# Mutating a minibinder against YbeY

Target, endoribonuclease YbeY from Bordetella parapertussis: MATELSLSVQYGVADARLPRWRLRRWVQYALAGAAGDGHAGLAGAELGLRLVGLAEGRRLNREFRGRDYATNVLTFEYGTGPDGVARGDIVVCVPVLAREAREQRKTLLDHAAHLTVHGTLHALGYDHIKAGEARRMEALETVVLARMGIADPYLAA

Starting minibinder, 85 residues: MKEKVKLRITELTSDLGEIIIGARPENGISVNQIKLYQLEKEAYKKTKEKYKWKAKTYTKEFDTEEEAEKFIEEKIKEIKELLKQ

Computed backbone of the complex, before any changes:
């Protein structure tokens, strides 16, 4: 059974390469990956995805992580309610994303897909499994990206 | 002339009538909205063995952003008081 997705895409900054349908597609692939991993018997997911610039990204990172610089992705997991719906917010800083893609010699789309999938899995609570699950999450990300024809982001550059 | 501000409300109601609220602007993400949902998660997690919770979601309209933000601030205060118990 496919997880029902309610996604609110919000543009604090705009980028023609990141239309709503593309962002939604990346989130849907991440949800399908999580379901296939046996992680979630979710009735649905209610997620916000906001694209921000440097000033807003810096402000949110300072407020919630105590670090006074813009980071590439911030995620906020709100848990799964009694209705079986997981809720969370994902914040992607577009200038940081673009800089990282150039530095790592990746297309912006490949890097954006990775960060969106990464943020989605975090919003579903993947990083809260106490068994040291960073390697497991990275493996799932790689599988999800491969299904979209995107190279493994964790191979040595 | 006036544009309404819409919040998507996640309302949890317990079998004993307790109510805790999360809220998200339909357009935007704010510091206080994030804080409110994190508090709702904490309150639900802390009390789910004691109460049976049901979820309801709906849209609530406000005349101004200031009124919507005040609503969120009020709910933050209410959950913080609950968590002190």
């Amino acid at each position: 059974m496919a997880t029902e997705l309610s996604l609110s895409v919000q543009y604090g900054v705009a980028d023609a390469r990141l239309p709503r349908w593309r962002l939604r597609r990346w989130v849907q692939y991440a949800l399908a990956g999580a379901a296939g991993d046996g992680h979630a018997g979710l009735a649905g997911a209610e997620l916000g995805l906001r694209l921000v610039g440097l000033a807003e990204g810096r402000r949110l990172n300072r407020e919630f992580r105590g670090r006074d610089y813009a980071t590439n992705v911030l995620t906020f997991e709100y848990g799964t309610g009694p209705d079986g719906v997981a809720r969370g917010d994902i914040v992607v800083c577009v200038p940081v994303l673009a800089r990282e893609a150039r530095e790592q010699r990746k297309t912006l789309l490949d890097h954006a897909a990775h960060l969106t999938v990464h943020g989605t899995l975090h919003a579903l609570g993947y990083d809260h499994i106490k068994a040291g699950e960073a390697r497991r999450m990275e493996a799932l990300e790689t599988v999800v990206l491969a299904r979209m024809g995107i190279a493994d982001p964790y191979l040595a550059a | 002339m006036k544009e309404k501000v819409k919040l998507r409300i996640t309302e949890l109601t317990s079998d004993l009538g307790e109510i805790i609220i999360g809220a998200r602007p339909e357009n935007g993400i704010s510091v206080n909205q994030i804080k409110l949902y994190q508090l709702e998660k904490e309150a639900y997690k802390k009390t789910k063995e004691k109460y049976k919770w049901k979820a309801k979601t709906y849209t609530k309209e406000f005349d101004t952003e200031e009124e919507a933000e005040k609503f969120i601030e009020e709910k933050i205060k209410e959950i913080k008081e609950l968590l002190k118990q």

The binder's first helix lies against the target's aromatic F64, F76 and Y78. Its strands meet target P82, R87 and D89, and a loop reaches target Q10 and R50.

All structures and outcomes here are computed, not measured. Each variant is made from and compared with the reference, the best design so far.

## R24->N/Y44->F/A55->F

Would these mutations be worth keeping for binding?

Result: No, predicted binding declines sharply. No reliable pose emerges. Asparagine cannot reproduce binder R24's salt bridge to target D89, a plausible cost, but the two mutations beside target P82 may also contribute.

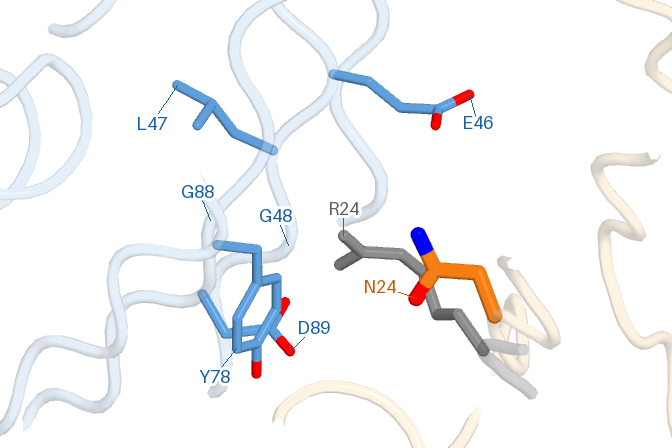
R24->N near target G88 and D89, with the old side chain gray, the new one orange and target residues blue. Throughout, dashed lines are the polar contacts of just the one model drawn; only those that persist from model to model count as bonds in the text.

## I34->S/Y37->H/A55->N

What do these mutations do to the strength of the complex?

Result: They are predicted to weaken it greatly. The binder's placement becomes uncertain. Polar replacements may suit the packing sites on target F64, F76, Y78 and P82 poorly.

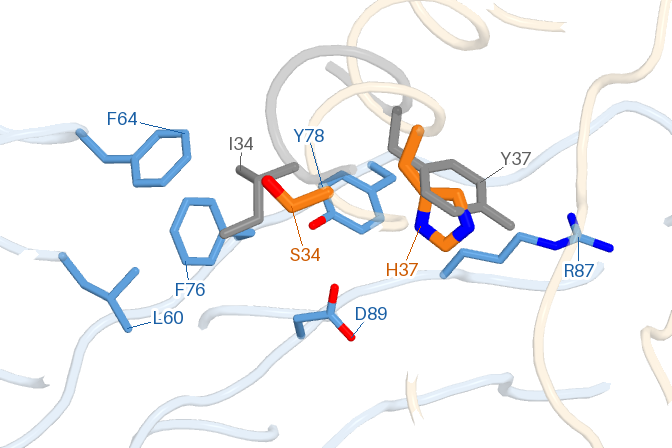
I34->S/Y37->H near target F64, F76 and Y78.

## I34->L

How does I34->L affect the thermodynamic favourability of binding?

Result: It goes down steeply in the model. Leucine still meets target F64 and F76 and adds D89, so lost contacts do not explain this. Isoleucine's branching may fit better.

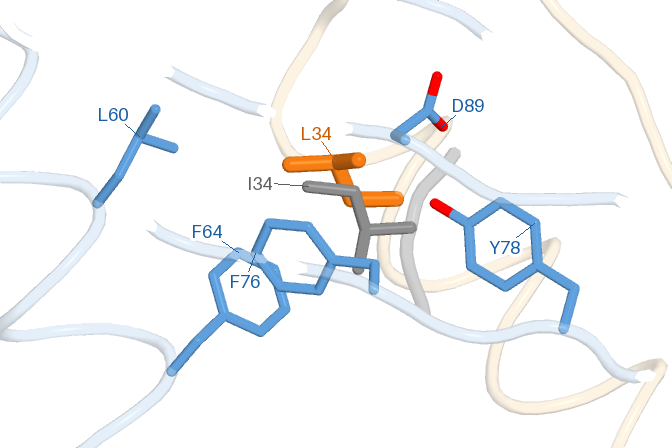
I34->L near target F64, F76 and D89.

## L12->F/K35->D/Y37->F

If adopted, would this set be worth keeping?

Result: No, computed binding is far worse. No dependable pose is found. Binder K35's salt bridge to target E63 probably gives way to repulsion, though altered packing against target P82 and Y78 could also matter.

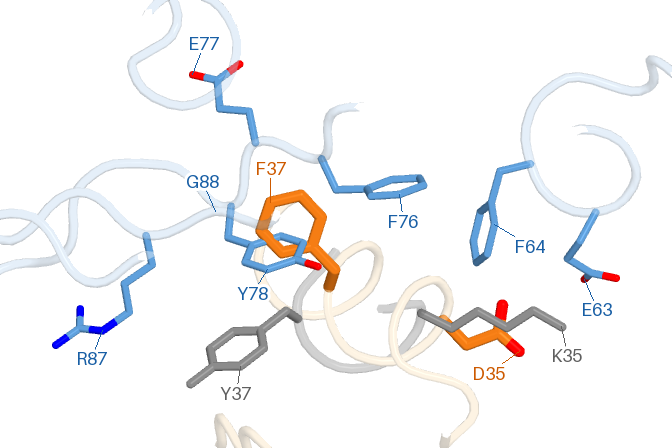
K35->D/Y37->F, overlaid on the earlier design's pose, near target E63, F64 and Y78.

## T10->I/G28->A/Y44->D

What happens to the strength of the complex in this variant?

Result: It is predicted to fall greatly. The pose is unresolved. Isoleucine lacks threonine's hydroxyl for bonding to target R87, alanine restricts the loop beside target Q10, and aspartate removes a ring from against target P82. Any could be responsible.

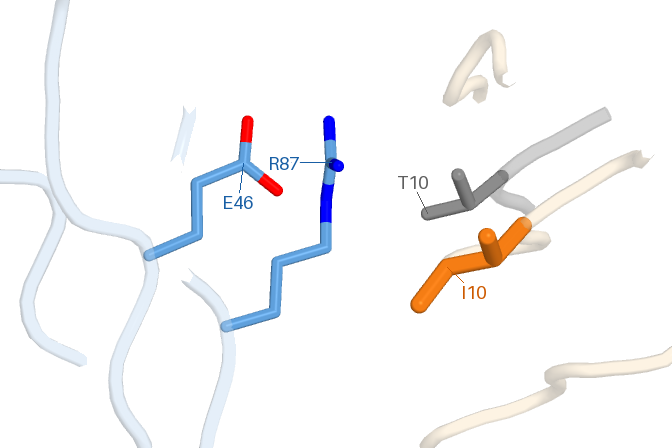
T10->I near target E46 and R87.

## R24->N/Y44->F/A55->L

How does the favourability of binding respond to these mutations?

Result: It drops sharply in the model. Again there is no trustworthy pose. Sharing R24->N/Y44->F with the first variant casts suspicion on that pair, but both variants also enlarge binder A55 beside target P82 and D83.

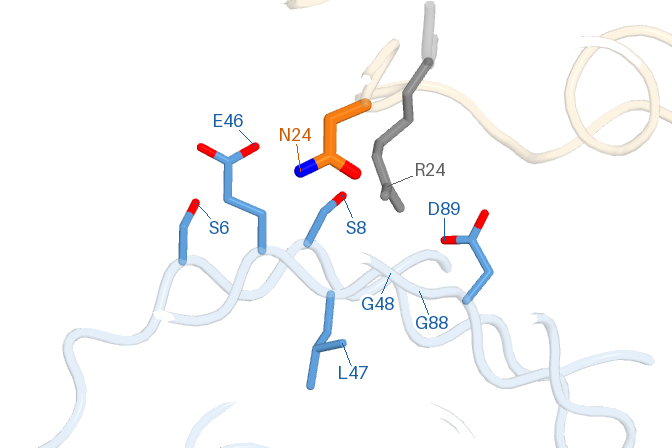
R24->N near target E46, G88 and D89.

## I29->K

Would I29->K be worth keeping for binding?

Result: No, predicted binding declines. In the binder's loop, isoleucine rests against target Q10, R50 and D89, whereas lysine only grazes Q10. Its positive charge may be unwelcome beside R50.

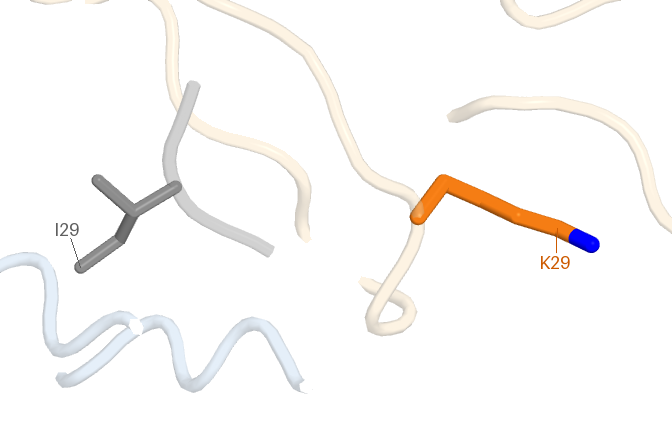
I29->K, with the old binder overlaid on the new pose and no target residue close enough to draw.

## Y37->I

What does Y37->I do to the strength of the complex?

Result: It weakens the modelled complex. Contact with target Y78 survives, but binder T10 and Q33 lose hydrogen bonds to target R87 and D89, respectively. Branching near the backbone may suit this helix position poorly.

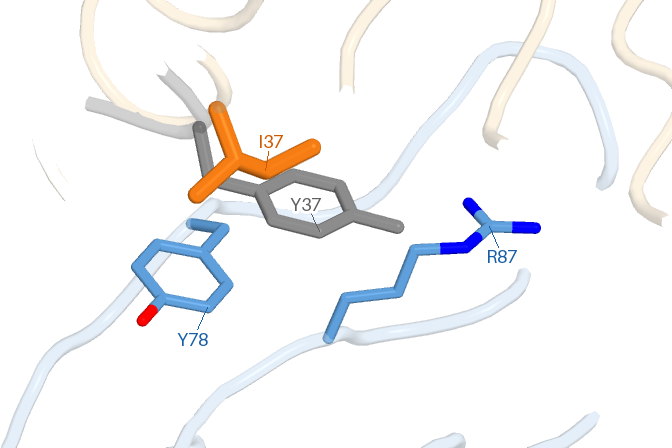
Y37->I near target Y78 and R87.

## Y37->M

How does Y37->M affect the favourability of binding?

Result: It goes up in the prediction, and this variant becomes the reference. Methionine keeps the packing against target Y78, while binder R24 gains contact with that ring and a salt bridge to target E46. A flexible, unbranched chain may accommodate its neighbours better than tyrosine or isoleucine.

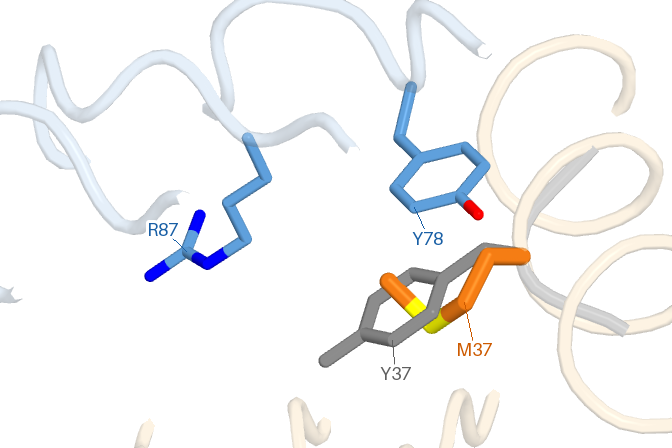
Y37->M near target Y78 and R87.

## I29->G

If adopted, would I29->G be worth keeping?

Result: No, computed binding declines. Packing against target R50 and D89 disappears, as do the loop's backbone hydrogen bonds to target Q10. Glycine probably leaves this surface uncovered and loosens the loop.

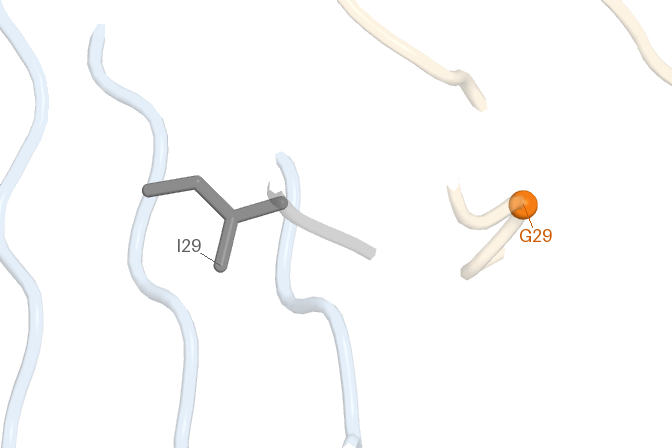
I29->G, with the old binder overlaid on the new pose and no target residue within drawing range.

## V31->D/Q38->L/I72->M

What do these mutations do to the strength of the complex?

Result: They are predicted to strengthen it, and all three enter the reference. Binder D31 keeps contact with target F64 and gains a salt bridge to R59, perhaps outweighing the like charge of target E63. Binder L38 offers target Y78 a nonpolar partner, while binder M72 makes no lasting target contact. Their contributions cannot be separated.

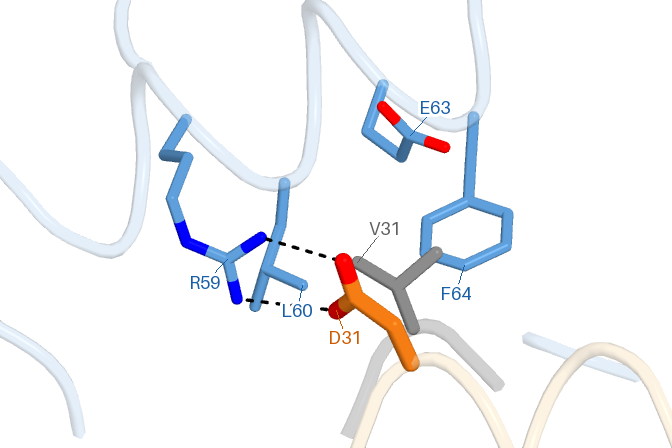
V31->D near target R59, E63 and F64.

## I29->V

How is the favourability of binding affected by I29->V?

Result: It goes down in the model. Valine retains contact with target R50 but loses D89, suggesting that it is too short to span both.

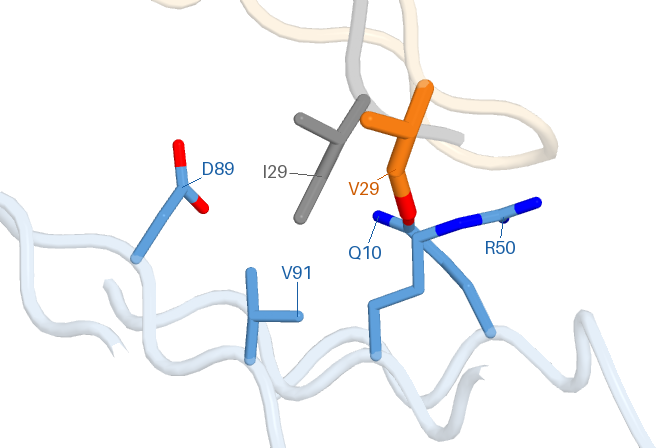
I29->V near target R50 and D89.

## D31->E/Q33->K

Would this pair be worth keeping for binding?

Result: No, predicted binding declines steeply. Binder E31 keeps the bridge to target R59. At binder position 33, hydrogen bonds to target Y78 and D89 give way to a salt bridge with D89. Binder R24 loses its own bridge there and its bonds to the target backbone, suggesting that lysine displaces it.

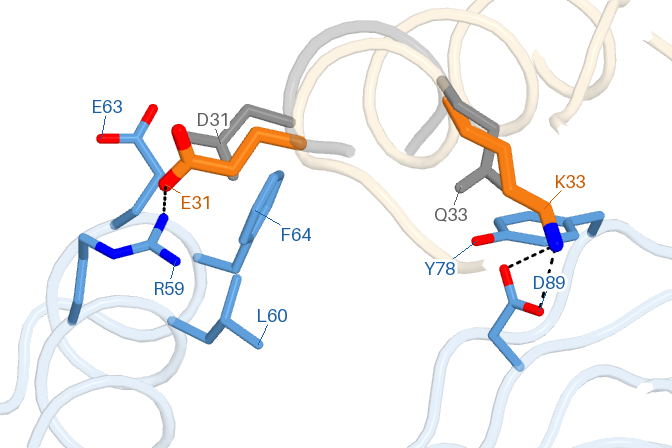
D31->E/Q33->K near target R59, Y78 and D89.

## E40->Y

What does E40->Y do to the strength of the complex?

Result: Nothing notable is predicted, and the reference stands. Glutamate has no persistent target contact and tyrosine only brushes target Y78 and R87. Binder T10 gains contact with R87 as binder M37 loses it, perhaps an even trade.

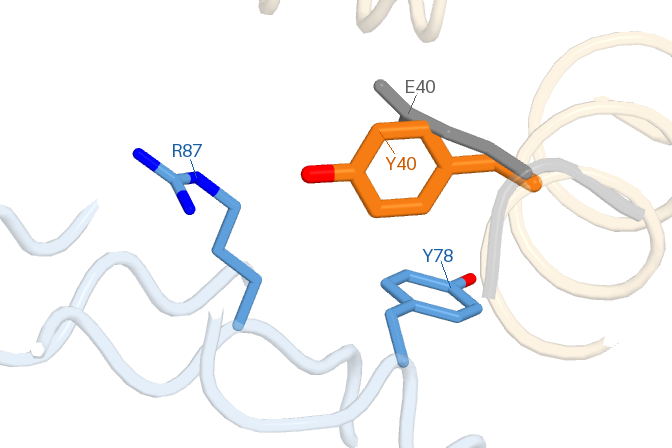
E40->Y near target Y78 and R87.

## R24->K

How does R24->K affect the thermodynamic favourability of binding?

Result: It falls sharply in the calculation. Lysine preserves the bridge to target D89 and the hydrogen bond to G88's backbone, but loses the bond to target E46's backbone. Charge alone seems insufficient: arginine's broad guanidinium group can engage more partners at once.

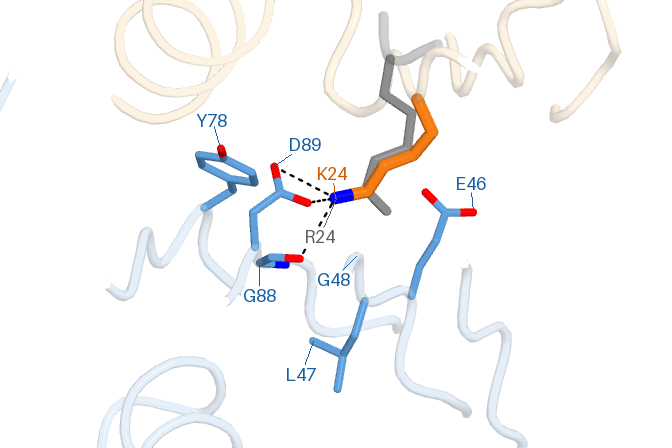
R24->K near target E46, G88 and D89.

## I29->L/E40->Y

If adopted together, would these mutations be worth keeping?

Result: Yes, predicted binding improves, and both join the reference. Leucine covers target R50 and D89 as isoleucine does, and binder R24 regains contact with target Y78. Since E40->Y alone is about neutral, leucine's shape probably supplies the gain, though it may depend on the tyrosine.

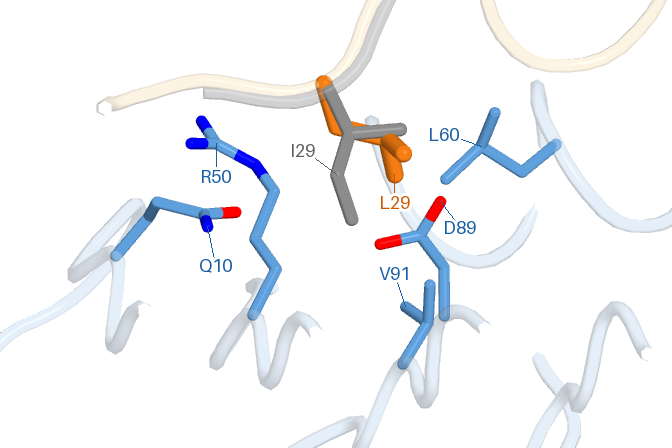
I29->L near target Q10, R50 and D89.

## R8->Y/K35->A/K41->E

What does this set do to the strength of the complex?

Result: It greatly weakens the modelled complex. The binder's K35 and K41 salt bridges to target E63 and E77 vanish, and the new glutamate may be repelled by E77. Binder position 8 only skims target E46 either way, making the lysines the likelier explanation.

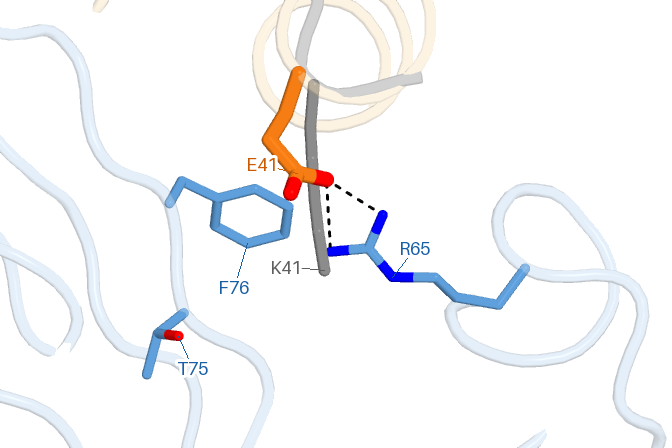
K41->E, with the old binder overlaid on the new pose, near target R65, T75 and F76.

## L29->Y/Q33->E/Y44->F

How do these mutations affect the favourability of binding?

Result: It is predicted to go down. Binder Y29 touches target R50 but not D89, binder E33 trades hydrogen bonds for a like charge beside D89, and binder F44 keeps target P82 but loses G81. Each may contribute.

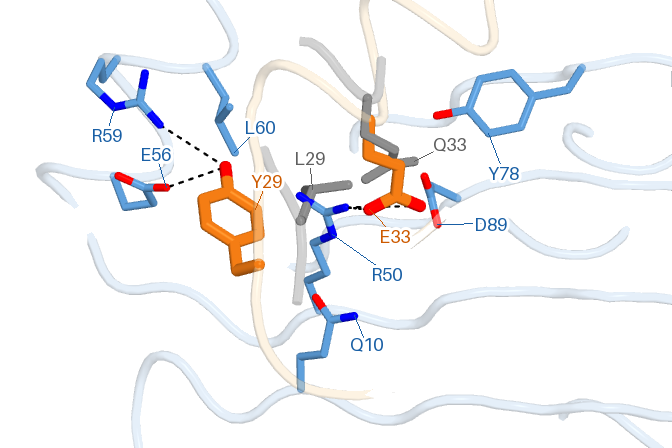
L29->Y/Q33->E near target R50, Y78 and D89.

## The final design

The best design carries I29->L/V31->D/Y37->M/Q38->L/E40->Y/I72->M. Its interface is confidently modelled, and its predicted binding is far better than the starting design's.

Final sequence: MKEKVKLRITELTSDLGEIIIGARPENGLSDNQIKLMLLYKEAYKKTKEKYKWKAKTYTKEFDTEEEAEKFMEEKIKEIKELLKQ

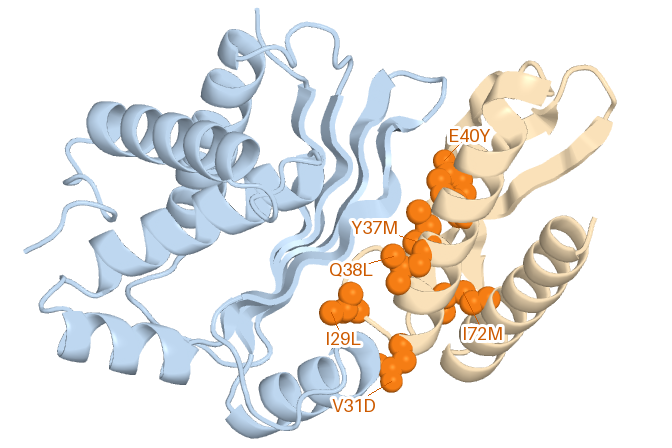
The final complex, with the target pale blue, the binder pale orange and side chains that differ from the start as orange spheres.

## What this target wants

The predictions favour arginine at binder position 24, linking target D89 to the backbones of E46 and G88. Neutral glutamine at binder 33 also bonds to D89; variants with either charge there fare worse, though they carry other mutations too.

Nonpolar shape matters. The models prefer binder I34 against target F64 and F76, binder M37 against target Y78, and binder L29 across target R50 and D89.

Evidence from combined mutations is less specific, but favours binder D31, K35 and K41 opposite target R59, E63 and E77, binder L38 on target Y78, and keeping binder L12, Y44 and A55 around target P82.

On the binder, the predictions argue against lysine at 24, leucine at 34, isoleucine at 37, and a shortened side chain or lysine at 29. Even a chemically conservative swap can carry a large predicted cost.